# Designing a minibinder against a Cytophagales CdiI immunity protein

This site asks a binder to cover aromatic and aliphatic side chains while accommodating the charged groups beside them, which are costly to take out of water without a partner. The mostly helical surface belongs to a CdiI immunity protein domain-containing protein from Cytophagales, and the binder is a 91-residue minibinder. All structures and binding outcomes here are computed, not measured.

Target sequence: MFNWLFGKKQKQLTKFEYYEKWDFYGLLDDLHIAEEMLKNKNSGYSGEFDSVEQFREALEDEIDWIEYNNKTDLTQIHQWFLPTGVWDDFAGPDGLELGNRISKRTSKWIKGTAEERKRQ

Starting binder sequence: MTLLELLEELLRRHPSLAFLPDRDGTAARLVRRRPGGRPRWGGMYVQNVRGRLVVLASPDKHDEPRMMIFDPDEDVSPRDLAALEAVAAAQ

The predicted pose of the binder on its target:
Amino acid sequence: MFNWLFGKKQKQLTKFEYYEKWDFYGLLDDLHIAEEMLKNKNSGYSGEFDSVEQFREALEDEIDWIEYNNKTDLTQIHQWFLPTGVWDDFAGPDGLELGNRISKRTSKWIKGTAEERKRQ
Amino acid sequence: MTLLELLEELLRRHPSLAFLPDRDGTAARLVRRRPGGRPRWGGMYVQNVRGRLVVLASPDKHDEPRMMIFDPDEDVSPRDLAALEAVAAAQ
């Protein structure tokens, strides 16, 4: 039963926002995969983090902010997944393709804060 | 068969799948439930837009989606039915 699709509190998205939701859910899936991969790593060092587990916890927190708290500025995620970023220090060659995809997908959320997108 | 009847049937045939409503209630996304894990994105997104049901779907959820638009009482065409079944089967 899909009665929630017809509720009074339903907000309508523009076509642009609708496709942005699609892209966001795909990015979220990639981030969940990345966080899971870090659970199977036990070594590495990055200048920002003392351990892979410290990075995994920071990534998990960041994912929660964007998934459950409507954070729209993805600059921190983008920076961690840039080539030679924190992800590269921990994930190794098995994570290269995923990291590049996350870096590419997050790039369009860096220049537009929610406030800047509202002005455009 | 209408879109909602089809989606209910797909959920019955694929018990690991569910729709999670958006936080503000404007739409819902298909997910695959995982025991002990976060639900995984299932490549389908549905919204009611001024009384019509707008679906974005792709069996490869990293590809560009196909948009399908349905009136609530409209029968889903065989082509659209096959596309939606392919998304559910790919999960």

Edits are always to the binder. Each candidate is built from and compared with the current lead, initially the starting design.

Candidate 1. Introducing Leu56→Val and Ser58→Phe will, by prediction, lower binding to the target. In the current lead these strand 4 residues both touch target Trp22, and Leu56 also reaches target Tyr18 and Tyr19. Valine may fall short of the rings, or phenylalanine may crowd them, but the candidate has no reliable bound structure to check. Neither edit is kept.

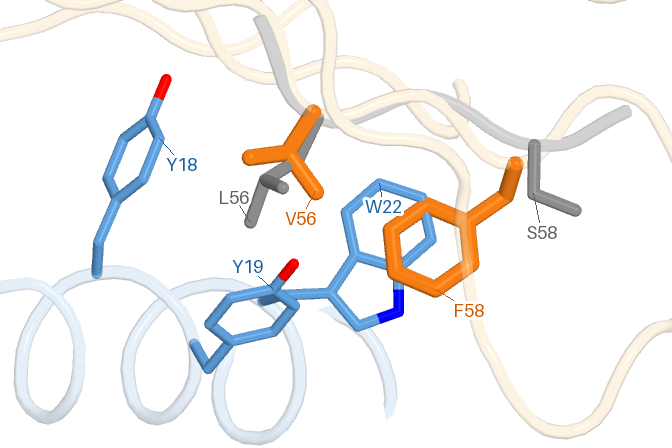
Leu56→Val and Ser58→Phe are overlaid on the earlier pose near target Tyr18, Tyr19 and Trp22, with old side chains gray, new ones orange and target residues blue. Dashes in these pictures mark polar contacts in a single prediction; the text counts only contacts that most of the models share.

Candidate 2. Introduce Arg23→Pro, Gly25→Asp, Gln47→Pro and Met67→Ala, and what you get is a predicted decline in binding. Binder loop residues 23 and 25 only graze the target beforehand, whereas Gln47 makes a backbone hydrogen bond to target Tyr18 and Met67 rests on target Tyr19. Proline could disrupt strand 3 and alanine could leave a gap, though the new placement is uncertain and no edit is isolated. The current lead stands.

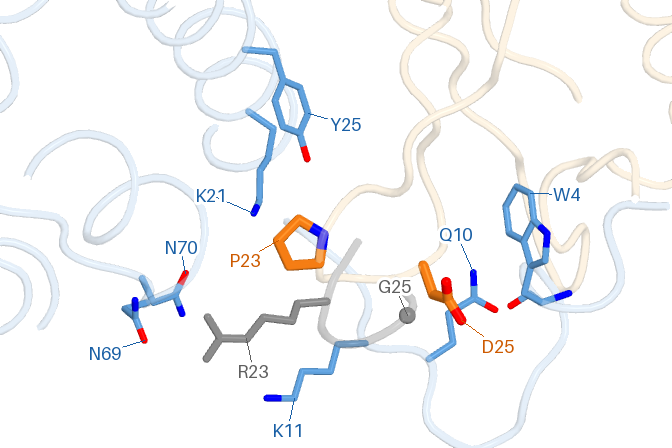
Arg23→Pro and Gly25→Asp are overlaid on the earlier pose near target Trp4, Tyr25 and Asn70.

Candidate 3. The likely effect of Arg50→Leu and Lys61→Leu is that modelled binding gets neither stronger nor weaker. Leu50 replaces a backbone hydrogen bond to target Gln12 with packing, and Leu61 gives up a salt bridge to target Asp29. These polar loop contacts seem dispensable, unless new packing offsets their loss. The edits are not carried forward.

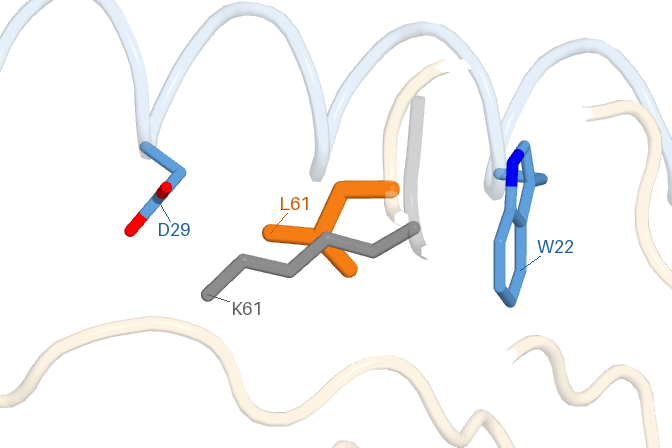
Lys61→Leu is shown with target Trp22 and Asp29.

Candidate 4. Introducing Phe19→Gln and Val54→Trp into the binder raises its predicted affinity. On strand 1, Gln19 keeps contact with target Phe2, leaves target Trp4 and adds a hydrogen bond to the backbone of target Met1. Trp54 engages target Tyr18 as valine does, while binder Arg23 gains contacts with target Phe24 and Tyr25. The amide may suit the target's chain end, but either edit could be responsible. This becomes the current lead.

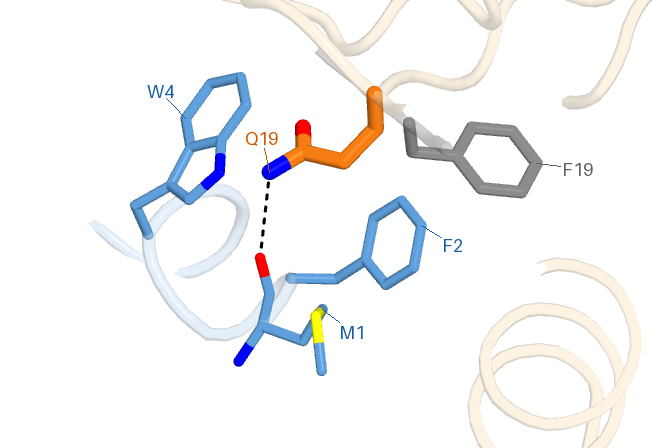
Phe19→Gln is shown with target Met1, Phe2 and Trp4.

Candidate 5. Introducing Gln19→Leu and Val46→Thr is expected to lower binding. Leu19 still touches target Phe2, but its side chain cannot hydrogen-bond to target Met1. Thr46, like valine, only skims target Leu5 and Tyr18, and binder Arg23 and Thr26 lose hydrogen bonds. The cost could lie in the lost bonds or in a more polar strand 3. Both edits are dropped.

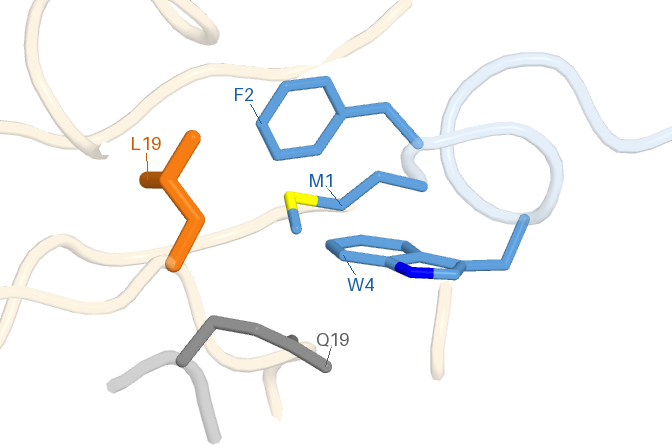
Gln19→Leu is shown with target Met1, Phe2 and Trp4.

Candidate 6. Introduce Trp41→Leu and Asn48→Asp, and what you get is a steep decline in computed binding. Binder Trp41 lies against target Trp22, Tyr25 and Asp29, and binder Asn48 hydrogen-bonds to the backbone of target Leu5. No dependable complex emerges. Plausibly leucine misses the ring's broad face, or aspartate, which cannot donate a hydrogen bond, sits poorly by target Leu5 and Phe6. The current lead is unchanged.

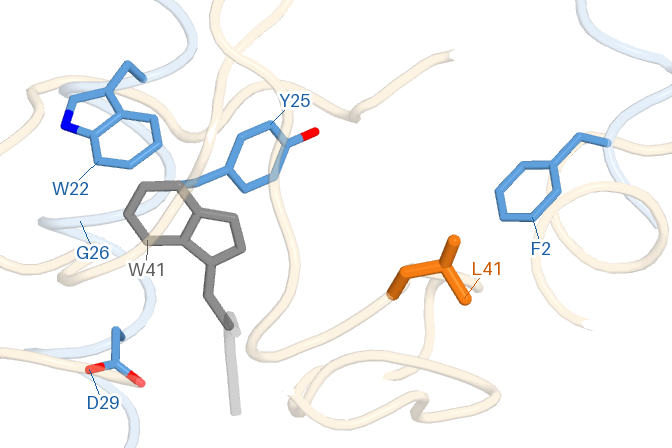
Trp41→Leu is overlaid on the earlier pose near target Trp22, Tyr25 and Asp29.

Candidate 7. The likely effect of Tyr45→Glu and Arg50→Asp is that predicted binding gets much weaker. Binder Tyr45, on strand 3, sits among target Tyr18, Lys21 and Tyr25, and the Arg50 backbone bonds to target Gln12. The candidate cannot be placed reliably. Since candidate 3 tolerates losing that arginine, the missing ring or the added negative charge is the likelier cause. Neither edit is kept.

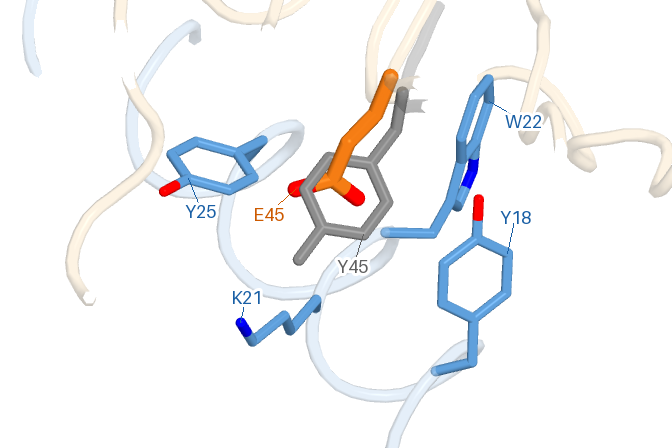
Tyr45→Glu is overlaid on the earlier pose near target Tyr18, Lys21, Trp22 and Tyr25.

Candidate 8. Introducing Pro21→Ile and Gly25→Ser into the binder sharply lowers its modelled affinity. Beforehand, Pro21 rests against target Trp4 and Gly25 brushes it; afterwards the arrangement is unresolved. Proline and glycine have unusual backbone preferences, so replacing them may reshape strand 1 and the following loop. The current lead stands.

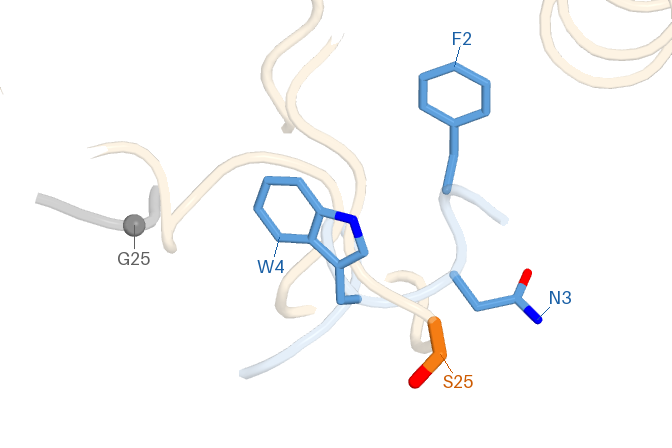
Gly25→Ser is overlaid on the earlier pose near target Phe2, Asn3 and Trp4.

Candidate 9. Introducing Gln19→Trp, Ala27→Ile, Gly43→Met and Met67→Gln will, by prediction, greatly lower binding. In the current lead, Gln19 bonds to target Met1, Ala27 and Gly43 hardly reach the target, and Met67 covers target Lys15, Tyr18 and Tyr19. Added bulk may crowd the fold or interface, and Gln67 may suit the rings poorly, but there is no trustworthy pose to settle this. All are dropped.

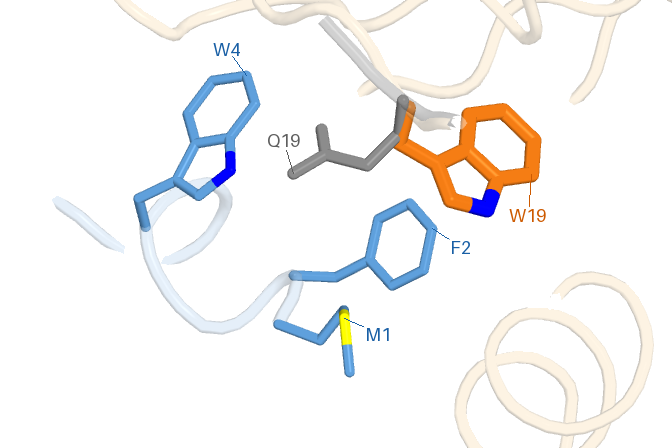
Gln19→Trp is overlaid on the earlier pose near target Met1, Phe2 and Trp4.

Candidate 10. Introduce Gln47→Val and Val49→Leu, and what you get is a large decline in expected binding. Binder Gln47 lies along target Leu13 and Tyr18, while Val49 only grazes target Gln12. The new contacts cannot be assigned. As with proline in candidate 2, losing glutamine's reach and polar tip may matter, although neither candidate isolates it. The edits are not kept.

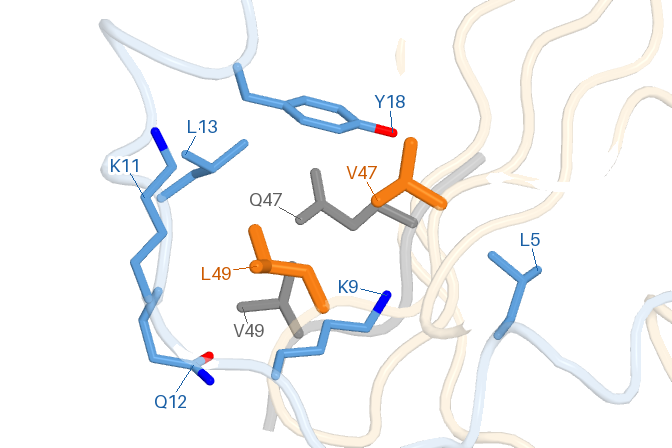
Gln47→Val and Val49→Leu are overlaid on the earlier pose near target Gln12, Leu13 and Tyr18.

Candidate 11. The likely effect of Glu8→Lys and Gln19→Thr is that computed binding gets weaker. On helix 1, Lys8 keeps the packing against target Met1 and Phe2. Thr19 touches target Phe2 and Trp4 but lacks the bond to target Met1, perhaps being too short, and binder Arg23 again loses hydrogen bonds. The charge reversal may also contribute. The current lead stays.

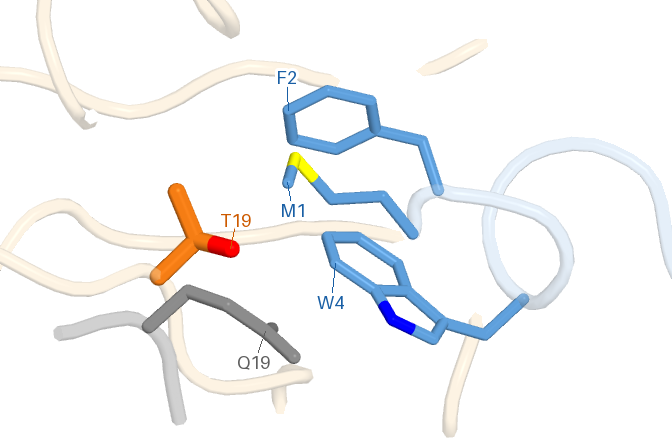
Gln19→Thr is shown with target Met1, Phe2 and Trp4.

Candidate 12. Introducing Arg23→Pro and Trp41→Phe into the binder greatly raises its predicted affinity. Pro23 gives up arginine's contacts with target Phe24, Tyr25, Ile66 and Lys71. Phe41 stays on target Trp22 and Tyr25 but leaves target Asp29, and binder Asp22 regains a hydrogen bond to target Tyr25. These contacts do not explain so large a gain. Proline may steady its loop, or the smaller ring may fit better. Both edits enter the current lead.

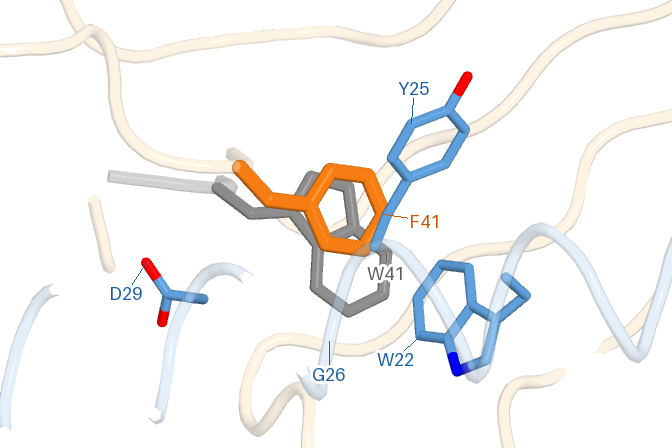
Trp41→Phe is shown with target Trp22, Tyr25, Gly26 and Asp29.

Candidate 13. Introducing Lys61→Arg and Leu81→Arg is predicted to lower binding severely. Arg61 preserves the salt bridge to target Asp29, and binder position 81 has no lasting target contact either way. Scattered contact shifts elsewhere offer no clear explanation. A charge replacing leucine in helix 2 may unsettle the binder's own fold. Neither edit is kept.

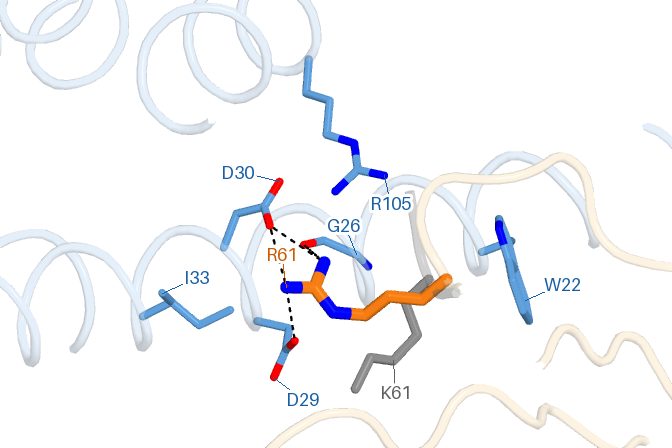
Lys61→Arg is shown with target Trp22, Asp29, Asp30 and Arg105.

Candidate 14. Introduce Gln19→Leu, Thr26→Ser, Val49→Glu and Trp54→Val, and what you get is an improvement in modelled binding. Where valine hardly makes contact, Glu49 lies against target Gln12 and Tyr18 and hydrogen-bonds to the latter. Leu19 loses the bond to target Met1, Ser26 withdraws from target Lys11 and Leu13, and Val54 retains only packing with target Tyr18. Glutamate's reach and hydrogen-bond acceptors offer a plausible explanation, though it is not tested alone. Leu19 also appears in candidate 5, so its accompanying edits seem to matter. This becomes the current lead.

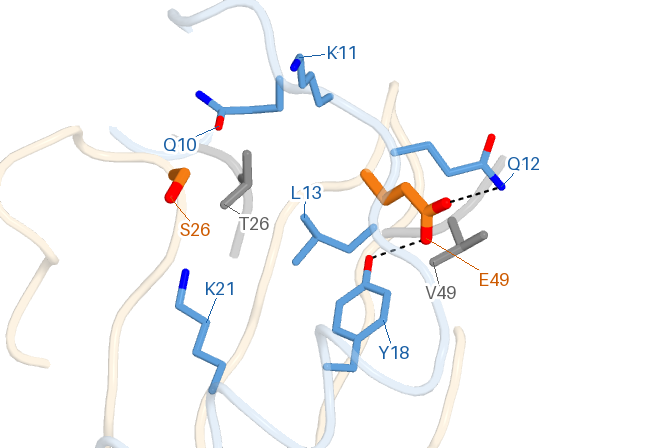
Thr26→Ser and Val49→Glu are shown with target Lys11, Gln12, Leu13, Tyr18 and Lys21.

Candidate 15. The likely effect of Pro23→Gln and Phe41→Asn is that predicted binding gets far weaker. In the current lead, Pro23 touches target Tyr68 and Phe41 covers target Trp22, Tyr25 and Asp29. No convincing bound arrangement remains. As in candidate 6, the result fits a need for a ring at binder position 41, although a looser loop could contribute. Both edits are dropped.

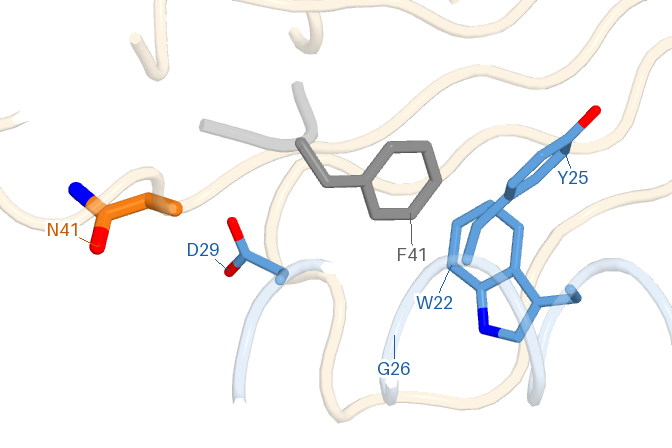
Phe41→Asn is overlaid on the earlier pose near target Trp22, Tyr25 and Asp29.

Candidate 16. Introducing Tyr45→Asn and Pro72→Arg into the binder lowers its computed affinity. Tyr45 spans target Tyr18, Lys21, Trp22 and Tyr25, whereas Asn45 reaches only target Tyr25. Binder loop position 72 makes no stable contact before or after. The lost ring is the probable cause, consistent with candidate 7, but an effect on the fold remains possible. The current lead stands.

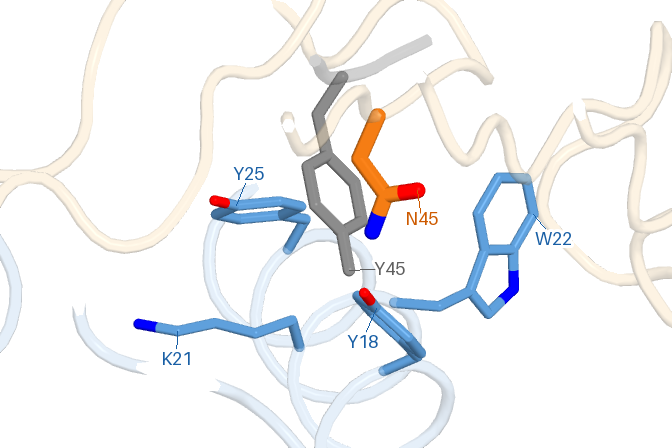
Tyr45→Asn is shown with target Tyr18, Lys21, Trp22 and Tyr25.

The best design overall is candidate 14, predicted to bind far better than the start. It carries Phe19→Leu, Arg23→Pro, Thr26→Ser, Trp41→Phe and Val49→Glu, with position 54 back at valine.

Final binder sequence: MTLLELLEELLRRHPSLALLPDPDGSAARLVRRRPGGRPRFGGMYVQNERGRLVVLASPDKHDEPRMMIFDPDEDVSPRDLAALEAVAAAQ

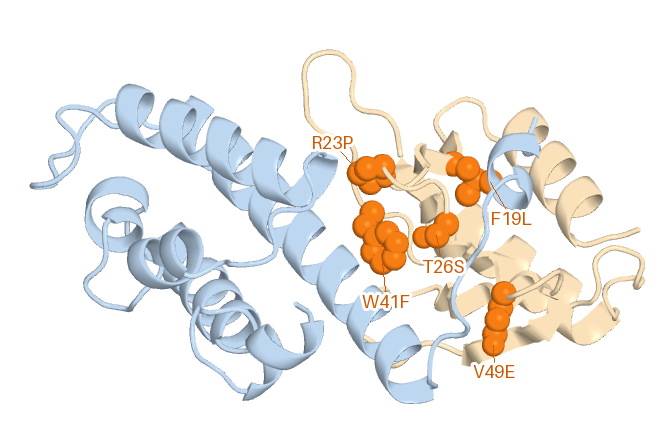
The final complex is shown with the target pale blue, the binder pale orange and side chains that differ from the start as orange spheres.

The predictions favor a binder that covers target Tyr18, Tyr19, Trp22 and Tyr25 with aromatic rings at binder positions 41 and 45, supported by nonpolar Val54, Leu56, Pro65 and Met67 and a small Ser58. Binder Leu4, Leu7, Leu11, Leu19, Pro21 and Ala28 form a second nonpolar patch for target Phe2, Trp4 and Phe6, although glutamine also serves at position 19. Along strand 3, the favored side chains both pack and hydrogen-bond, as binder Gln47, Asn48 and Glu49 do. Binder Arg29, Arg34, Arg38 and Arg40 pair with the target's acidic residues, but no candidate tests them.

The predictions disfavor removing the rings at binder positions 41 and 45, shortening Gln47, replacing Pro21 or Gly25, enlarging small residues near the interface, and putting a charge at Leu81. Every candidate combines edits, so each of these preferences is an inference.